# Editing a nanobody against bacterial ribosome-binding factor A

The target is bacterial ribosome-binding factor A: MSLRNERVRKTLMKEISDIILREIKDPNLSGVVSITDVEVSSDNSSARVYFSVFGDENAKKATAKALENNVSKIRHEVGKRIRLRHTPALHFVEDNSLERGAKVTELLNKISRGEI

The starting nanobody, numbered sequentially along its chain: QVQLQESGGGSVQAGGSLRLSCVASGSDIIVVLFDWYRQAPGKQRELVAGIYIDGSTNYGDFVKGRFTISRDNAKNTVYLQMDSLKPEDTAVYYCAALILRRSEIVMQYWGHGTQVTVSS

Co-folded model of the target and the binder:
Amino acid sequence: MSLRNERVRKTLMKEISDIILREIKDPNLSGVVSITDVEVSSDNSSARVYFSVFGDENAKKATAKALENNVSKIRHEVGKRIRLRHTPALHFVEDNSLERGAKVTELLNKISRGEI
Amino acid sequence: QVQLQESGGGSVQAGGSLRLSCVASGSDIIVVLFDWYRQAPGKQRELVAGIYIDGSTNYGDFVKGRFTISRDNAKNTVYLQMDSLKPEDTAVYYCAALILRRSEIVMQYWGHGTQVTVSS
């Protein structure tokens, strides 16, 4: 992986995370969603965007649906923020299903409240 | 850059013991959950044990009390003490960690794996 490809990967991870948090208003998009990796094709025409959801199976399905329903909007916002010759098509792929989602969510809430 | 590095694998006779270690490195990280998984050739990867930041644990059914997971939060290190090893425990053992960077981004990371071989 070249230094340029690594920079593009990290930039895409950051911008996609920010777009999801700030620009996407979808009732199915809730809880903790994490962009875990981005794989950009060699010609920059497409990118596989790995995500993880900390929740039960219903939360995972709702998040995947929300990302699919908004993929064109997310790609559009990426194009406005990143100066690439062309904006890669985005393909969201669930990275790993964490079956212990309820406990993880509880701990994340405690961390955010400073309780641990 | 977050990295996970396993160590402690090797070869041992049935009935023996091994202790695996995994260190999570990176700036401003909190490891919410450390996991050990294993994968034997031709088999699906399976959870061996997990330990949360609050110290609570869970184990795969096949462990049956033979393995103990622990963590040192100051060193961002997880350990797997494996006792009473059997040939069927032969596999590549992977460290995985659910890492919170800053207060809003949570990512899962995987180590490269360490081989454990148990001979009869």
């Amino acid at each position: 992986m070249s230094l340029r490809n690594e920079r593009v990967r990290k930039t895409l991870m950051k911008e996609i995370s920010d777009i999801i948090l700030r620009e996407i208003k979808d009732p199915n998009l809730s809880g903790v969603v994490s962009i875990t990796d981005v794989e950009v094709s060699s010609d920059n025409s497409s990118a596989r965007v790995y995500f993880s959801v900390f929740g039960d199976e219903n939360a995972k399905k709702a998040t995947a649906k929300a990302l699919e329903n908004n993929v064109s909007k997310i790609r559009h916002e990426v194009g406005k923020r990143i100066r690439l010759r062309h904006t890669p098509a985005l393909h969201f792929v669930e990275d790993n299903s964490l079956e212990r989602g309820a406990k993880v969510t509880e701990l994340l809430n405690k961390i955010s409240r400073g309780e641990i | 850059q977050v990295q996970l590095q396993e160590s402690g694998g090797g070869s041992v006779q049935a009935g023996g013991s091994l202790r695996l270690s995994c260190v999570a490195s990176g700036s401003d990280i909190i490891v919410v959950l450390f996991d050990w998984y294993r994968q034997a050739p031709g088999k699906q990867r399976e959870l061996v044990a997990g330990i949360y930041i609050d110290g609570s644990t869970n184990y795969g059914d096949f462990v049956k009390g033979r393995f103990t997971i622990s963590r040192d939060n100051a060193k961002n290190t997880v350990y797997l003490q494996m006792d009473s090893l059997k040939p069927e425990d032969t596999a590549v053992y992977y460290c995985a960690a659910l890492i919170l960077r800053r207060s809003e981004i949570v990512m899962q990371y995987w180590g490269h794996g360490t081989q454990v071989t148990v001979s009869s």

All structures and effects on binding here are computed predictions, not measurements.

## 1. D54W/Q108N

The variant is predicted to bind more weakly than the starting design. In that design, CDR2's Asp54 forms a salt bridge with target Lys103, and CDR3's Gln108 hydrogen-bonds to target Asn96. Tryptophan removes the charge and asparagine shortens the reach. Either could matter, but the variant has no reliable pose to inspect.

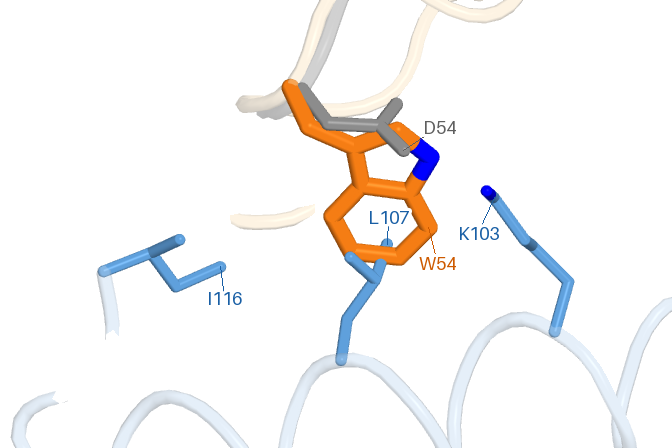
D54W overlaid on the earlier pose near target Lys103 and Leu107, with the old side chain gray, the new one orange and target residues blue. The close-ups each come from a single predicted structure, whose polar contacts are dashed; the description keeps to bonds found in a majority of the models.

## 2. D35Y/D54L

The calculation disfavors this pair. It removes two salt bridges, from CDR1's Asp35 to target Arg100 and from Asp54 to target Lys103. No dependable pose emerges, plausibly because neutral side chains cannot replace those charge pairs.

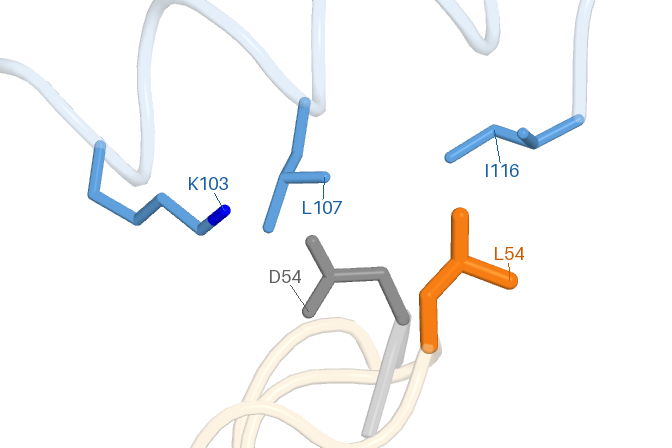
D54L overlaid on the earlier pose beside target Lys103, Leu107 and Ile116.

## 3. D54G/V106L

Predicted affinity is again lower. Glycine deletes the acid at binder position 54, while leucine reshapes a CDR3 side chain that rests against target Val32 and Leu108. The binder's placement is uncertain, and the two effects cannot be separated.

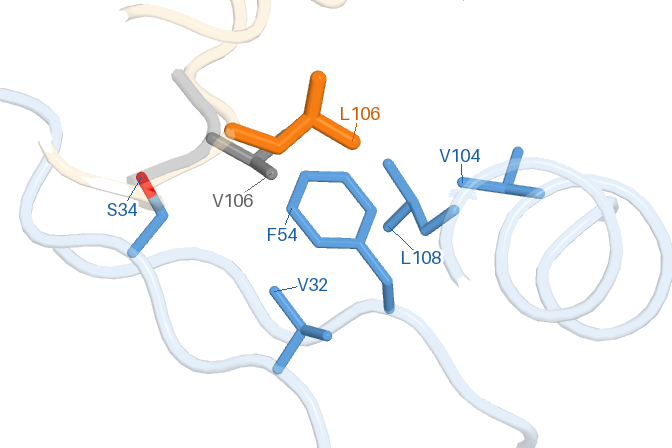
V106L overlaid on the earlier pose among target Val32, Ser34, Phe54 and Leu108.

## 4. S103T/E104R

This variant is predicted to bind more tightly and becomes the running best. Neither original CDR3 residue held a steady contact. Now Arg104 hydrogen-bonds to the backbone of target Ile24 and pairs its own backbone with that of Val33, in a target strand. Thr103 only grazes target Val32, so arginine is the likelier contributor, though the edits are not tested apart.

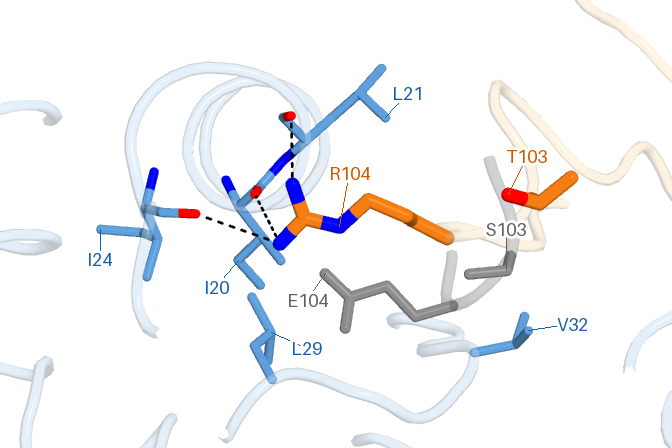
S103T/E104R near target Leu21, Ile24 and Val32, with the old binder overlaid on the new pose.

## 5. V106Y

The edit is disfavored relative to the running best. The binder's Val106 nestles against target Val32, Ser34 and Leu108, and shares a backbone hydrogen bond with target Val33. A tyrosine ring may be too bulky here, although the pose is too uncertain to show a clash.

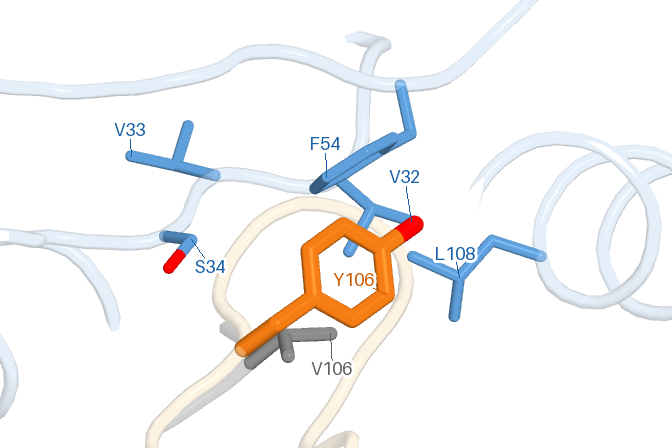
V106Y overlaid on the earlier pose beside target Val32, Val33, Ser34 and Leu108.

## 6. D35F/Y52I

Predicted affinity drops sharply, leaving no trustworthy pose. Phenylalanine cannot keep Asp35's salt bridge to target Arg100, and isoleucine replaces a CDR2 ring lying against target Lys103 and Leu107. Both variants lacking Asp35 fare poorly, which suggests its charge matters, but each carries a second edit.

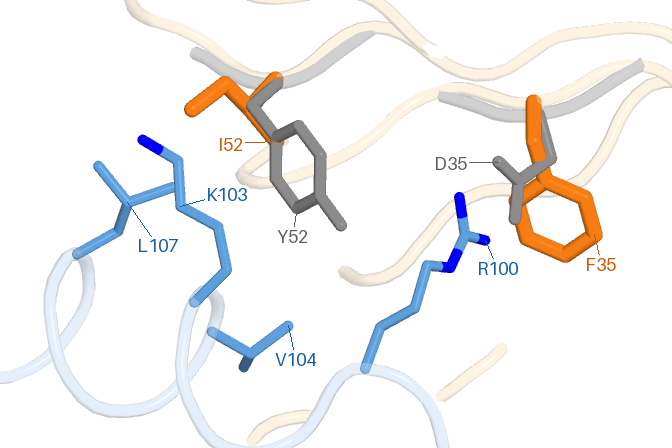
D35F/Y52I overlaid on the earlier pose near target Arg100, Lys103 and Leu107.

## 7. I53L/R102V

Predicted binding is about unchanged, so neither edit is kept. Ile53 sat against target Leu107, whereas leucine only brushes it, Ile111 and Ile116. In CDR3, Val102 preserves the contact with target Leu21 and removes a positive charge near target Arg22. Meanwhile, the binder's Asn58 loses its hydrogen bond to target Arg100, so small gains and losses may cancel.

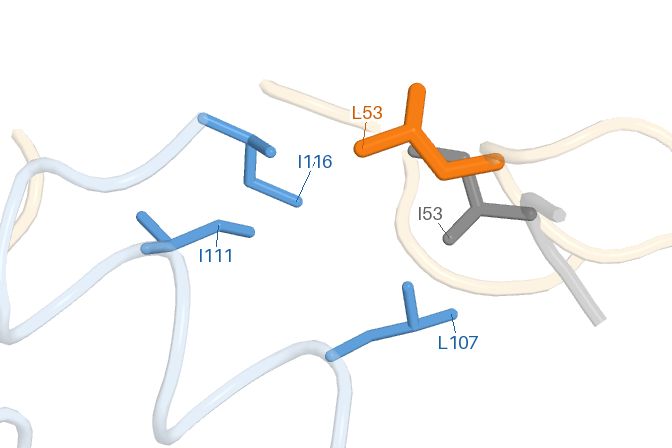
I53L beside target Leu107, Ile111 and Ile116.

## 8. L98R

This edit is predicted to weaken binding. CDR3's Leu98 makes a nonpolar contact with target Val104, and arginine would bring a positive charge to that spot, near target Arg100. The mismatch is a plausible cause, with no reliable pose to confirm it.

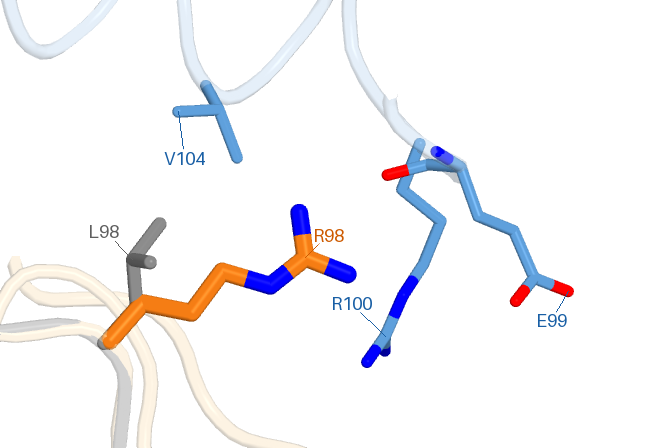
L98R overlaid on the earlier pose near target Glu99, Arg100 and Val104.

## 9. R101W

The calculation rates this variant about level with the running best, and it is set aside. Like the CDR3 arginine it replaces, tryptophan leans on target Leu21. The like-charge pairing with target Arg22 disappears, but so does the bond from binder Asn58 to target Arg100.

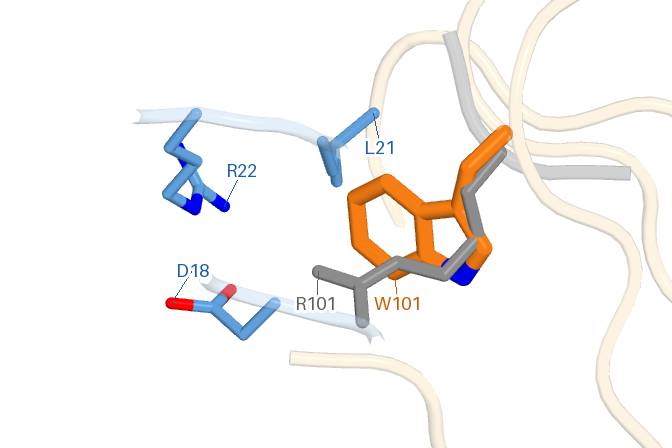
R101W beside target Asp18, Leu21 and Arg22.

## 10. V106I

Predicted affinity is higher, making this the running best. Isoleucine keeps valine's contacts, reaches target Phe54 and adds a backbone hydrogen bond to target Ser34. Its extra carbon appears to fill the site while preserving valine's strand-friendly branching near the backbone. The gain comes despite the loss of binder Asn58's bond to target Arg100.

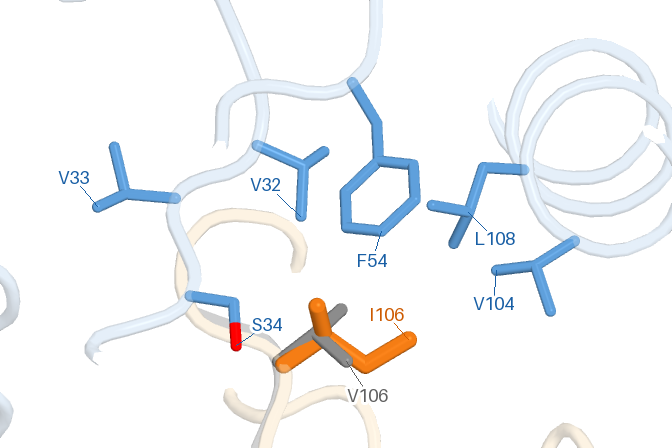
V106I among target Val32, Val33, Ser34, Phe54 and Leu108.

## 11. R104E/M107L

The variant is predicted to bind far more weakly, and its placement is unresolved. Arg104 lay against target Leu21 and hydrogen-bonded to the backbone of target Ile24, a donor role glutamate cannot fill. CDR3's Met107 only skimmed target Met13, Ser17 and Ile35, so losing arginine is the stronger suspect.

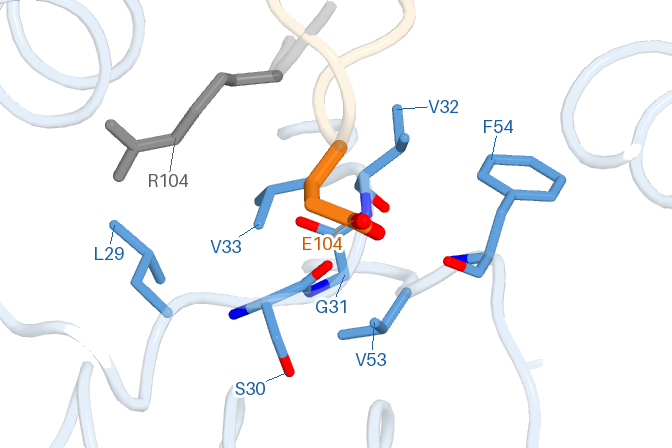
R104E overlaid on the earlier pose near target Leu29, Val32, Val33 and Phe54.

## 12. D54E/N58S

The calculation favors this pair, and both edits enter the running best. Unlike the earlier replacements at binder position 54, glutamate retains the charge, keeping the salt bridge to target Lys103 and the contact with target Leu107. Ser58 gives up a faint touch on target Arg100. Farther away, the binder's Arg104 now bonds to the backbone of target Leu21. The local contacts do not readily explain the gain.

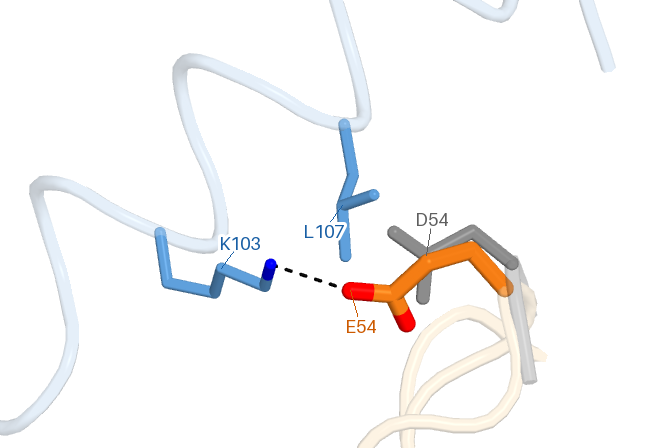
D54E beside target Lys103 and Leu107.

## 13. R101E/M107I

Predicted binding is much weaker. In the running best, Arg101 now forms a salt bridge with target Asp18, which glutamate cannot make. Ile107 keeps methionine's contact with target Ser17 but loses target Ile35. The binder's Arg104 and Ile106 also lose hydrogen bonds to target Leu21 and Ser34, respectively, suggesting that CDR3 sits less snugly.

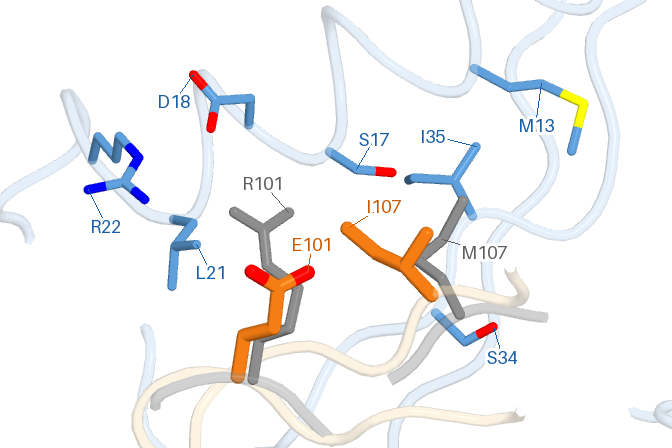
R101E/M107I near target Ser17, Asp18, Arg22 and Ile35.

## 14. V32I/R104W

This variant is strongly disfavored. In CDR1, Ile32 contacts target Leu108, where valine met Leu107. Trp104 keeps the backbone pairing with target Val33 but lacks arginine's bond to target Leu21. The binder also loses its links from Arg101 to target Asp18 and from Ile106 to target Ser34. Either added bulk could be unsettling the fit.

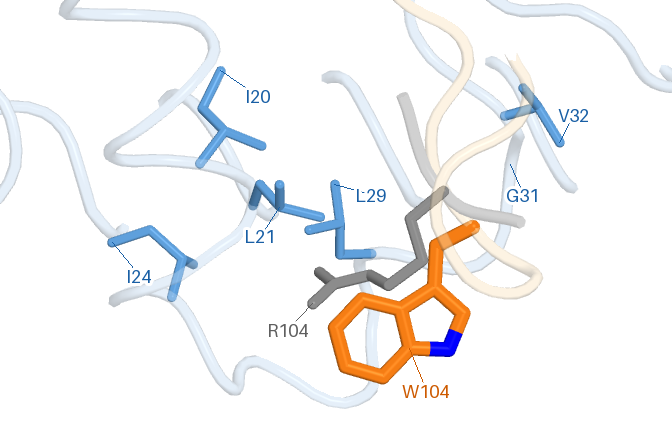
R104W near target Ile20, Leu21, Ile24 and Leu29.

## 15. Y52S/R102E

Tighter binding is predicted, and the variant becomes the running best. Glu102 still rests on target Leu21, but replaces a like-charge encounter with target Arg22 with a salt bridge. Ser52 surrenders tyrosine's packing on target Arg100, Lys103 and Leu107, only brushing the last. Nearby, the binder's Glu54 gains a salt bridge to target Lys110 and a contact with Ile116, perhaps because CDR2 has room to shift. Both edits may contribute.

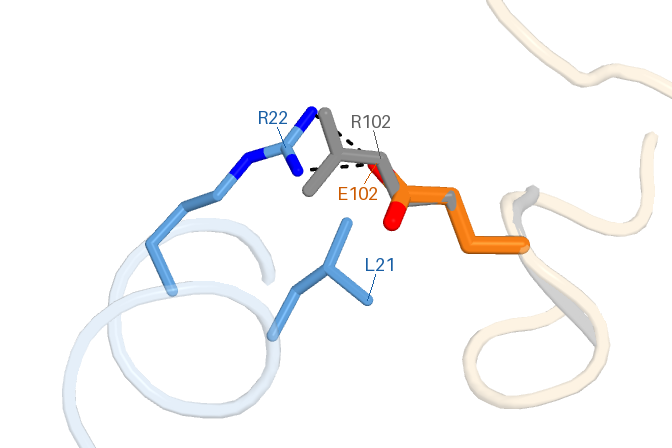
R102E beside target Leu21 and Arg22.

## 16. R104L/I106P

Predicted affinity falls steeply, and no credible pose remains. Leucine cannot make Arg104's side-chain hydrogen bond to target Leu21. Proline has no backbone NH and fits poorly in strands, so it probably disrupts the pairing Ile106 made with target Val33.

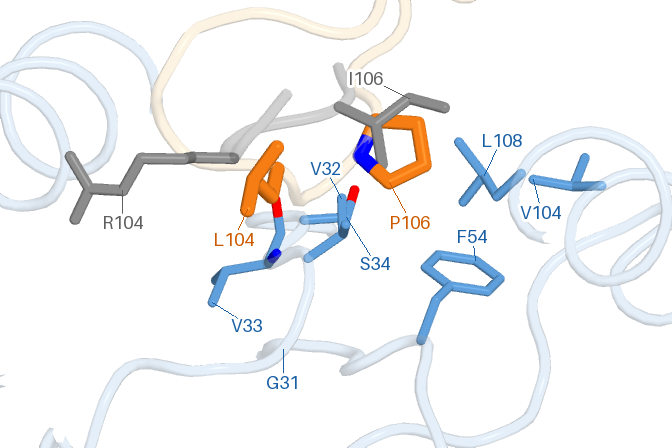
R104L/I106P overlaid on the earlier pose along target Val32, Val33 and Ser34.

## 17. S52R/I106V

The calculation strongly disfavors this variant. Val106 retains isoleucine's contacts, though valine was the less favored of the two in variant 10. Arg52 packs against target Lys103 and Leu107, bringing like charges together. The salt bridges from binder Asp35 to target Arg100 and from binder Glu54 to target Lys110 vanish, as does binder Ile30's contact with target Ile111. New packing elsewhere does not compensate, and repulsion likely contributes.

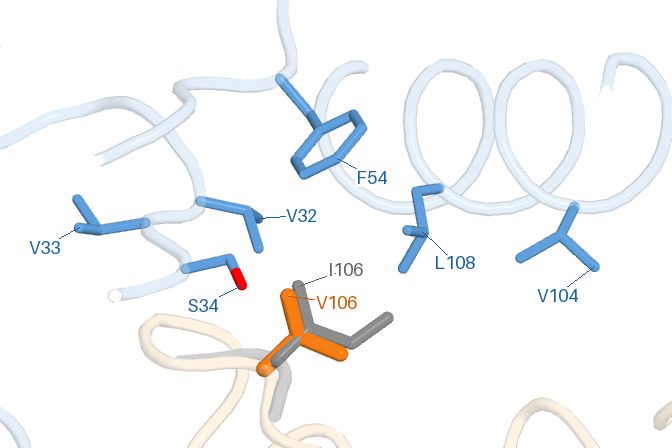
I106V among target Val32, Ser34, Phe54 and Leu108.

## 18. E102R/R104E

Swapping these charges is predicted to weaken binding greatly. The binder adopts a different pose, leaving its contacts with target Leu21, Arg22 and Val33. Arg102 instead pairs with target Glu68, and Glu104 with target Arg75. New salt bridges alone evidently do not make up for the original fit.

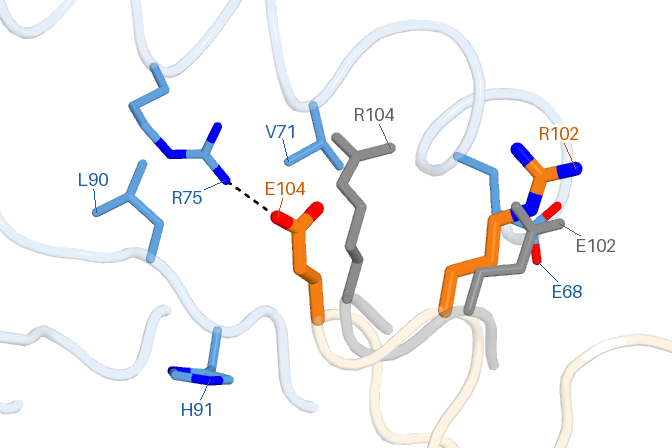
E102R/R104E near target Glu68 and Arg75, with the old binder overlaid on the new pose.

## 19. I53L/R101H

Predicted affinity is far lower. Leu53 packs against target Ile111 and Ile116, where isoleucine made only light contacts. His101 stays on target Leu21 but loses arginine's salt bridge to Asp18. The binder's Leu98 also leaves target Val104, and its Ile106 leaves target Ser34. Since I53L was part of a neutral variant, histidine is the likelier cause, although R101W was tolerated before that salt bridge appeared.

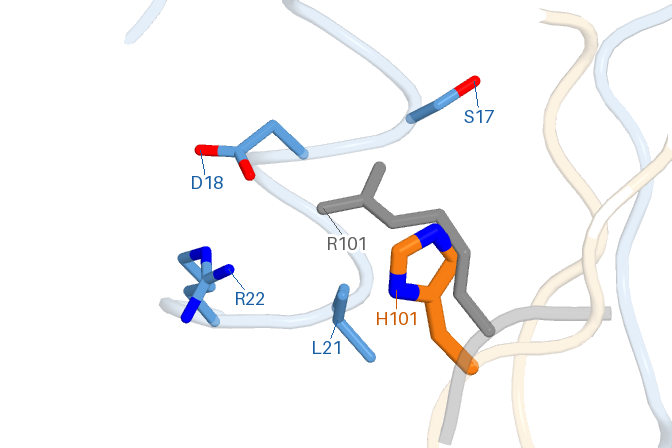
R101H near target Ser17, Asp18, Leu21 and Arg22.

## What the target wants

The overall best is variant 15, carrying Y52S/D54E/N58S/R102E/S103T/E104R/V106I. It has a confidently modelled interface and is predicted to bind far more tightly than the starting design.

Final sequence: QVQLQESGGGSVQAGGSLRLSCVASGSDIIVVLFDWYRQAPGKQRELVAGISIEGSTSYGDFVKGRFTISRDNAKNTVYLQMDSLKPEDTAVYYCAALILRETRIIMQYWGHGTQVTVSS

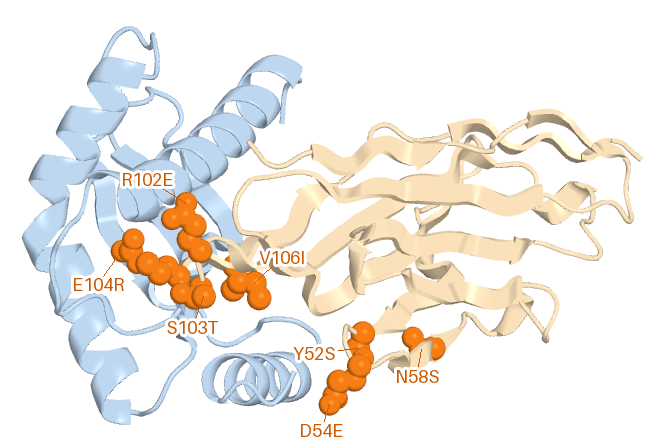
The final complex, with the target pale blue, the binder pale orange and side chains that differ from the start shown as orange spheres.

The predictions favor a CDR3 that pairs its backbone with target Val33. Along this stretch, they prefer arginine at binder position 104, bonding to the backbone of target Leu21, and isoleucine at 106, against target Val32, Ser34, Phe54 and Leu108. The binder's Ile105 and Met107 extend the packing to target Ile20, Met13 and Ile35. Its nonpolar Ile30, Val32, Leu98 and Leu100 cover the target helix running from Val104 to Ile111.

Around this core, the calculation favors complementary charges: binder acids at 35, 54 and 102 for target Arg100, Lys110 and Arg22, and arginine at 101 for target Asp18. Small serines suffice at binder positions 52 and 58.

The predictions argue against removing those charges or Arg104, putting arginine at binder position 52 or 98, and placing tyrosine or proline at 106. Of these preferences, only Ile over Val over Tyr at 106 and Leu over Arg at 98 rest on single edits; the others are inferred from combined edits and modelled contacts.